The starting design is an 81-residue minibinder against a TipAS antibiotic-recognition domain-containing protein from Mycolicibacterium. The target sequence shown may be a single domain of that protein.

Target: MLESSDANPGVPTVNASEAITLYLEHYPGRNDAEFLARYGADHTPAAEQLVRELLAEAMTVQPDWTRMSLNDAGDHVQSVMHERHPELSAEALASIGNYYTYLMR

Starting design: SEEIMRFLERILRELKGSDDFSEKELEELLEEVEELEPEIEEDEEGADELMPLYYRVIRALQKMLARARRAEEEEEEEEEQ

A model of the two together, with the target as the first chain:
């Protein structure tokens, strides 16, 4: 019986880009069932915490409102988060931007 | 939750109705509003409606603060000449 065939064995870390994208897939709607199915009861709390921490960080980014529209600010937040977290995929960054612009609207 | 909502709506109304806020007043108000975030997150019944309102107030305050700081910088430049 082969148990070591996975490409990423023994790495229990949550992929931030995947977690953010899945967490926000239907935002502003919730995606709790799919999120729980992906991470299971054992890992969902950690994955949620990671997403919430990154989203909270994104909301602390203060755009220059004298020069930026809401959409400009969303793009700016994506750029800042990409600089701080180079591992975040374009899809995750777009999800963060959508989250930001919905809340700041 | 209703108490928080009324507070935020009152602040937003005051900000739209007046432009006589100093930089210091805006900074203090922003800090006060930001302290509400944990209470809003704990209020599951109202969080979906309160968070967008919260950030509308935050954005309004940040916008007014940026304007006040720019005006103060222009005054300092004139005094240097």

The binder meets the target through its third helix. Binder P52 rests on target L103, and binder Y55 lies against target M59, L103 and M104. Binder R59 contacts target W65, L70 and M104 and hydrogen-bonds to the M104 backbone. Further along, binder Q62 touches the target's own Q62 and hydrogen-bonds to target W65, which binder K63 also contacts. All structures and effects described here are computational predictions, and none has been confirmed by experiment. Mutations always refer to the binder, and each variant is made from and compared with the current lead, initially the starting design.

## Variant 1: Y55E/R59Q/A66P

Binder Y55 and R59 lie against the hydrophobic surface around target M104, while A66 grazes target T66. Provided these mutations are present, the binder's hold on the target is predicted to loosen. No reliable bound arrangement emerges. Burying a carboxylate, shortening the side chain at 59 and placing proline within a helix could each be costly, and their effects cannot be separated.

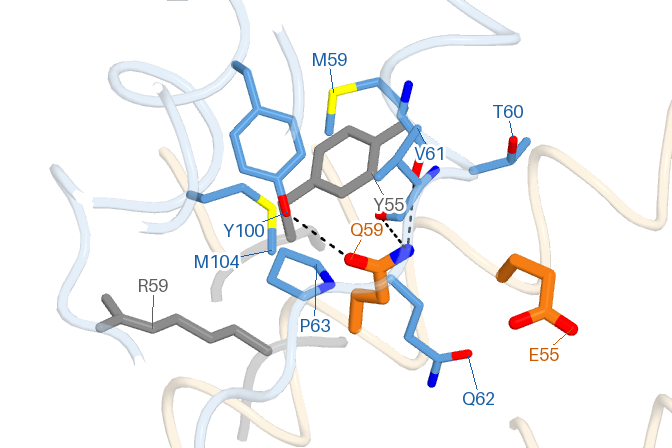
R59Q and Y55E near target M59, Q62, Y100 and M104, with old side chains in gray, new ones in orange and target residues in blue. Only one of the repeated predictions is pictured each time, with dashes for its possible hydrogen bonds; some don't hold up in repeat predictions, and the text doesn't count them.

## Variant 2: S18N

Binder S18 sits in a loop and has no consistent contact with the target. After S18N, the predicted affinity is about the same. Asparagine also stays clear of the target, which probably explains why the exchange matters little. The lead is unchanged.

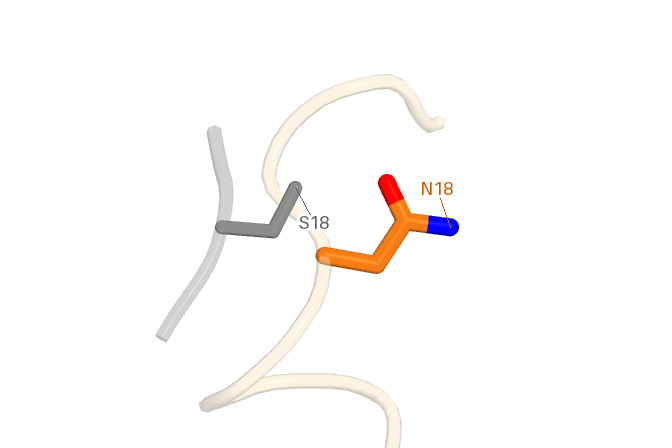
S18N, with no target residue close enough to be drawn.

## Variant 3: Q62M/K63W/R67H

Binder Q62 and K63 both engage target W65, and binder R67 brushes target T66. Modelled engagement of the target by this variant wanes sharply. Its placement is too uncertain to assign contacts. Methionine cannot reproduce the glutamine's hydrogen bond, and tryptophan may crowd the target loop, but neither explanation is tested alone.

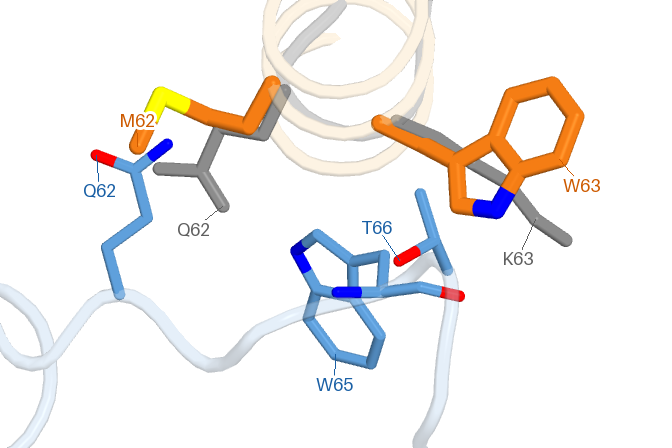
Q62M and K63W, laid onto the earlier design's pose, beside target Q62, W65 and T66.

## Variant 4: M51F/I58S/Q62N

Binder M51 and I58 only skim target L103 and M104, respectively, and binder Q62 hydrogen-bonds to target W65. After these mutations, the binder is expected to hold the target more loosely than the current lead does. The model settles on no dependable complex. Asparagine may fall short of W65, and serine at 58 may weaken the binder's helix or its packing.

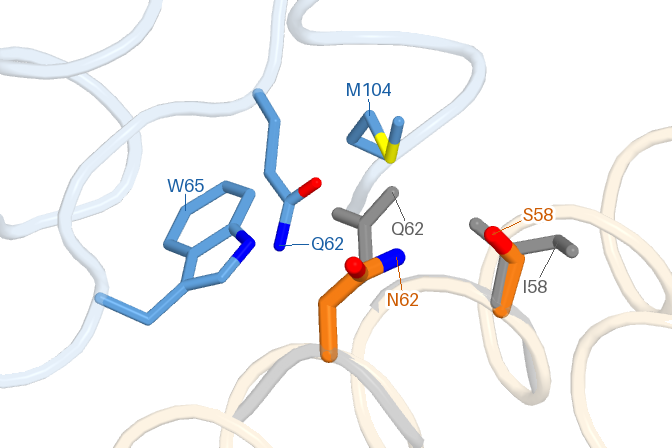
Q62N and I58S, laid onto the earlier design's pose, near target Q62, W65 and M104.

## Variant 5: P52Y/R59K/Q62I

Binder P52 rests on target L103, while R59 and Q62 hydrogen-bond to the target's M104 backbone and W65, respectively. Should these mutations be made, predicted recognition of the target will deteriorate greatly. Again the binder cannot be placed with confidence. Lysine keeps the charge of arginine but not its geometry, isoleucine has no polar group, and tyrosine adds bulk, so several causes are plausible.

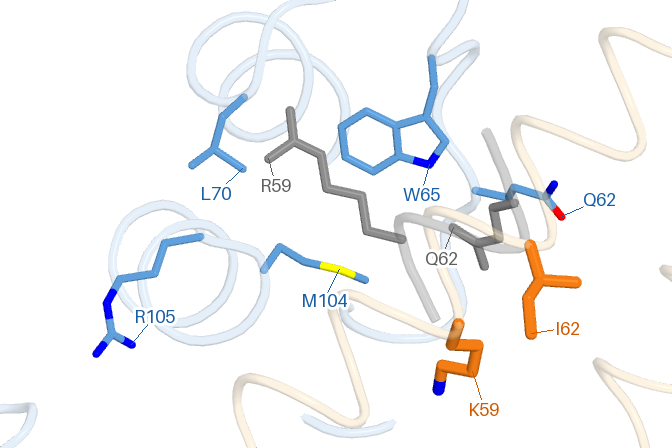
R59K and Q62I, laid onto the earlier design's pose, near target Q62, W65, L70 and M104.

## Variant 6: A66Q

Binder A66 makes only glancing contact with target T66. In the prediction, A66Q makes the binder bind the target far better. The glutamine hydrogen-bonds to target Q62 and to the backbone of target P63 and W65, and it lies against target D64. Binder R70 also gains a salt bridge with D64. Loops expose backbone groups that a helix would satisfy internally, and a long, neutral amide able to donate and accept hydrogen bonds appears well suited to them. This variant becomes the current lead.

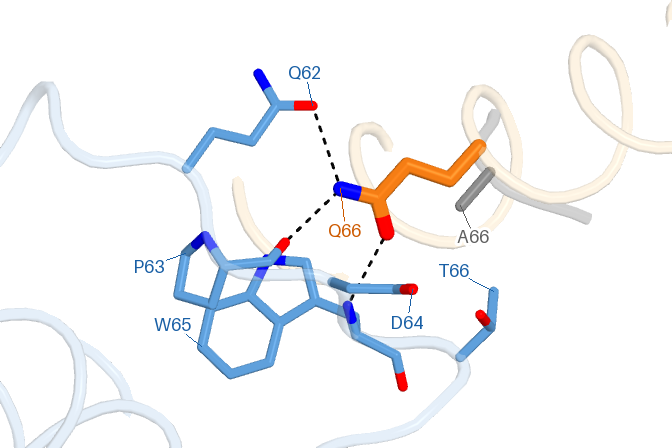
A66Q beside target Q62, P63, D64, W65 and T66.

## Variant 7: Q66D

Binder Q66 hydrogen-bonds to target Q62 and the backbone of P63 and W65. With Q66D present, the binder's modelled hold on the target loosens greatly. Aspartate merely touches target T66, and those hydrogen bonds are gone. It is shorter, lacks a donor and brings negative charge toward target D64, all of which probably disfavor it. Q66 is retained.

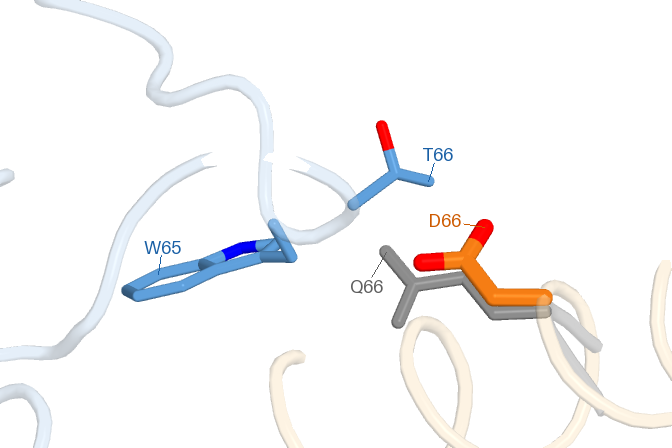
Q66D near target W65 and T66, with the old binder laid onto the new pose.

## Variant 8: Q62L/Q66Y/R70H

Binder Q62 and Q66 hydrogen-bond to the target loop. Binder R70 pairs with target D64 and hydrogen-bonds to target T66, although it lies near the like-charged target R67. After these mutations, the computed affinity is much lower. No trustworthy docking results. Replacing all these polar partners together probably leaves the loop poorly matched.

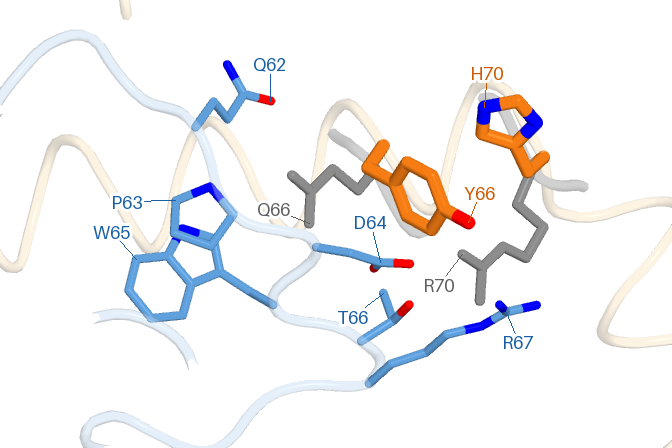
Q66Y and R70H, laid onto the earlier design's pose, along target Q62 to R67.

## Variant 9: R70E

Binder R70 sits between an attractive target D64 and a repulsive target R67. Predicted engagement by the R70E variant persists essentially unchanged. Glutamate forms a salt bridge with target R67, keeps a hydrogen bond to target T66 and now faces like charge at D64, while binder Q66 loses its bond to target Q62. With both charges nearby, the reversal seems to trade one pairing for another. The lead keeps R70.

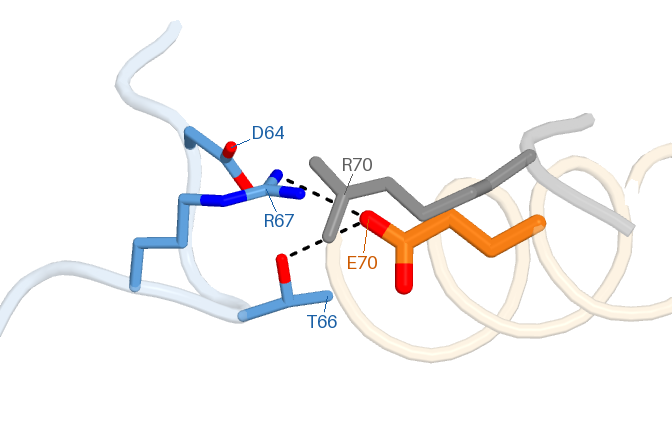
R70E beside target D64, T66 and R67.

## Variant 10: A47Y/R59L/A60T

Binder A47 and A60 have no consistent target contact. Binder R59 touches target W65 and L70 and hydrogen-bonds to the M104 backbone. After these mutations, the binder is predicted to hold the target more tightly than the current lead does.

The binder shifts on the target. Its Y47 lies against target R52, L59 settles on target Y100 and M104, and T60 grazes M104. Binder R56 now contacts target L103 and hydrogen-bonds to its backbone, while binder D48 approaches the like-charged target D32. The contacts of binder P52 with L103 and binder Y55 with M104 disappear, as does the hydrogen bond from binder Q62 to W65. Leucine plausibly suits the nonpolar Y100 and M104 surface, but no mutation can be credited individually. All three are carried forward with Q66 as the current lead.

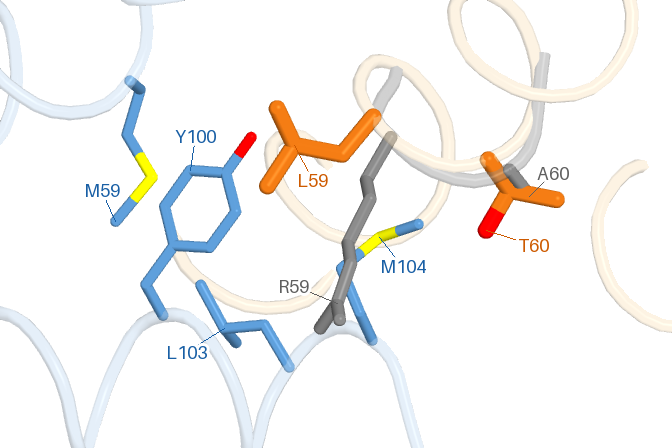
R59L and A60T near target M59, Y100, L103 and M104, with the old binder laid onto the new pose.

## Variant 11: E44D/R56Y/Q66A

Binder E44 forms a salt bridge with target R52, R56 bonds to the target L103 backbone, and Q66 to that of target P63 and W65. Should these mutations be made, modelled recognition will deteriorate sharply. The binder moves again, and D44 and Y47 are out of steady contact with R52. Y56 keeps the L103 bond and also touches target M59 and M104, while A66 rests on target W65 and T66 without hydrogen bonding. The added nonpolar contact apparently fails to compensate, consistent with the earlier advantage of glutamine over alanine at 66.

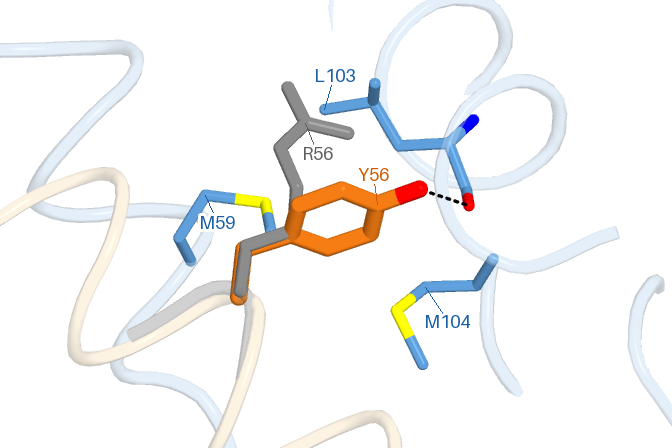
R56Y near target M59, L103 and M104, with the old binder laid onto the new pose.

## Variant 12: K16E/Q62L/Q66E

Binder K16 brushes target R105, binder Q62 touches target Q62, and binder Q66 bonds to the loop backbone. These mutations are predicted to make the binder bind far worse. E16 loses contact, and L62 makes a backbone hydrogen bond to target Q62. E66 bonds to target Q62 and the W65 backbone but loses the P63 bond and sits near target D64. Binder R67 also loses its bond to the W65 backbone. As with aspartate, an acid at 66 may suit this loop poorly, although the other mutations could contribute.

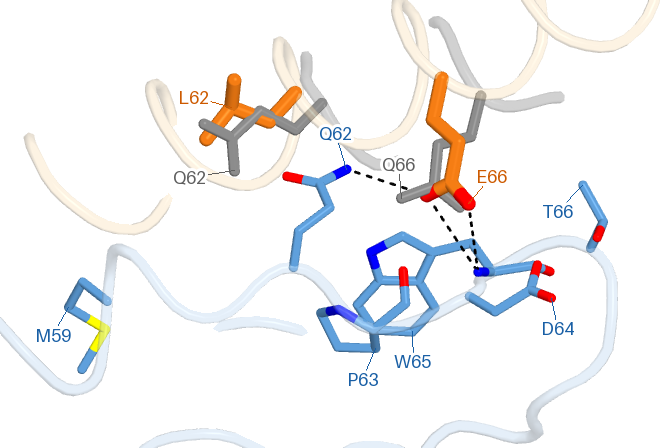
Q66E and Q62L near target M59 and Q62 to T66.

## Variant 13: K16Q/D48S/E49D

Binder K16 skims target R105, D48 pairs with target R52 while lying near target D32, and E49 has no steady partner. Provided these mutations are present, the predicted hold on the target stays about level. Q16 is out of contact, S48 grazes target Y23, G29 and D32, and D49 forms a salt bridge with target R30. Binder L59 also reaches target M59. Losing the R52 pairing may be offset by the new bridge and the relieved repulsion. The lead is unchanged.

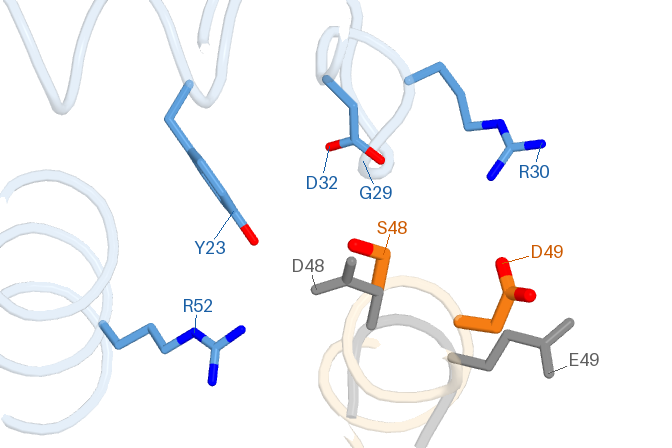
D48S and E49D near target Y23, G29, R30, D32 and R52.

## Variant 14: Y47F/Y55M/R70H

Binder Y47 lies against target R52, Y55 against target M59 and L103, and R70 against target T66. After these mutations, the expected affinity is much lower. Yet every replacement keeps those partners, M55 adds target Y99, and binder Y54 gains target M59. The contacts do not explain the decline. Loss of the broad, rigid ring at 55 is one untested possibility.

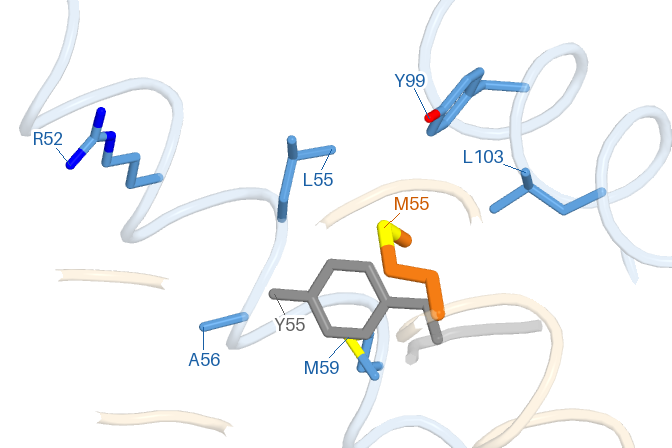
Y55M near target R52, L55, A56, M59, Y99 and L103.

## Variant 15: K16L/L59I/Q62M

Binder K16 grazes target R105, L59 rests on target Y100 and M104, and binder Q62 touches target Q62. Computed engagement by this variant wanes. L16 loses contact, I59 keeps the leucine's partners and adds target W65, and M62 still touches target Q62. Binder K63, however, no longer reaches M104. The branching of isoleucine near the backbone may disturb local packing, but the contacts offer little firm explanation.

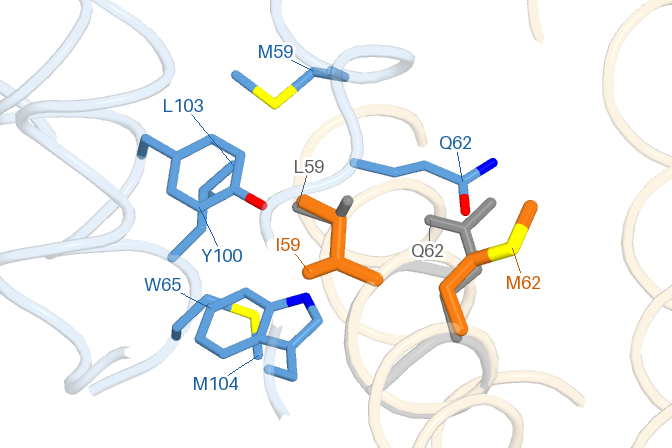
L59I and Q62M near target M59, Q62, W65, Y100, L103 and M104.

## Variant 16: Y47Q

Binder Y47 lies against target R52. After Y47Q, the binder is predicted to hold the target about as tightly as the current lead does. Glutamine makes the same contact, suggesting that an aromatic ring is not required here. The lead keeps Y47.

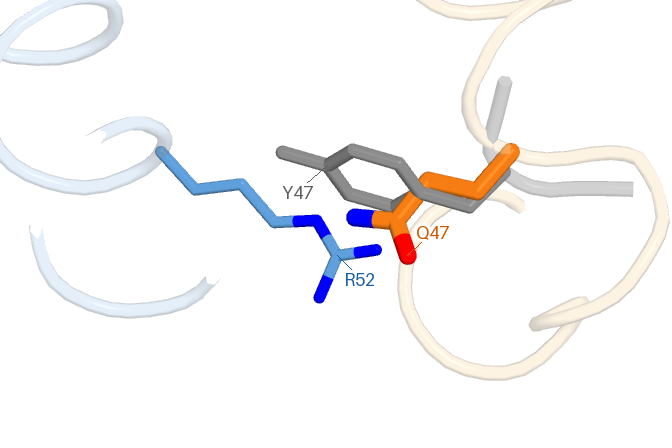
Y47Q beside target R52.

## Final design

The best design overall is variant 10, which carries A47Y/R59L/A60T/A66Q. Its interface is modelled with confidence, and its predicted binding is far better than that of the starting design.

Final design: SEEIMRFLERILRELKGSDDFSEKELEELLEEVEELEPEIEEDEEGYDELMPLYYRVILTLQKMLQRARRAEEEEEEEEEQ

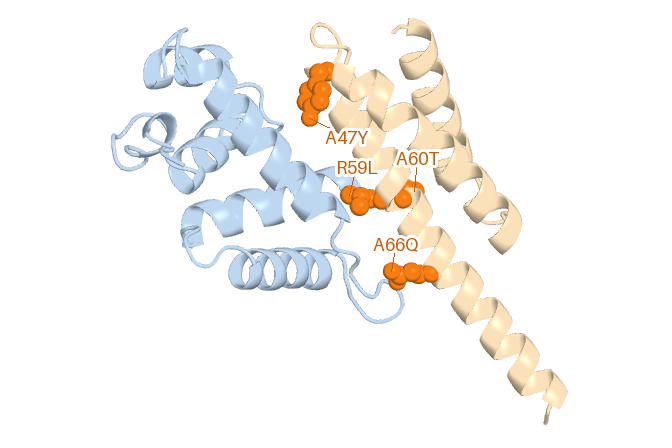
The whole final complex, with the target in pale blue, the binder in pale orange and side chains that differ from the start as orange spheres.

The predictions favor a helix that presents polar groups to the target's Q62 to T66 loop and nonpolar groups to the neighboring helices. The clearest preference is at binder position 66, where glutamine reaches the backbone of target P63 and W65 and outperforms both alanine and aspartate. Binder Q62, K63 and R67 support it along the loop. Every variant replacing binder Q62 fares worse, though always in company with other mutations.

On the hydrophobic surface, the favored arrangement places binder Y55 on target M59 and L103, L59 on target Y100 and M104, and R56 at the L103 backbone. These assignments are less certain because they rest on combined mutations. The edges appear more permissive. Binder E44, Y47 and D48 surround target R52, but position 47 accepts glutamine and the charge at 48 can go when accompanied by K16Q/E49D. Position 70 accepted either charge when tested in the earlier pose.

The predictions argue against short or acidic side chains at 66 and, more tentatively, against replacing Y55 or making position 62 hydrophobic. Additional nonpolar contacts do not by themselves bring better predicted binding, particularly when hydrogen bonds to the target loop are lost.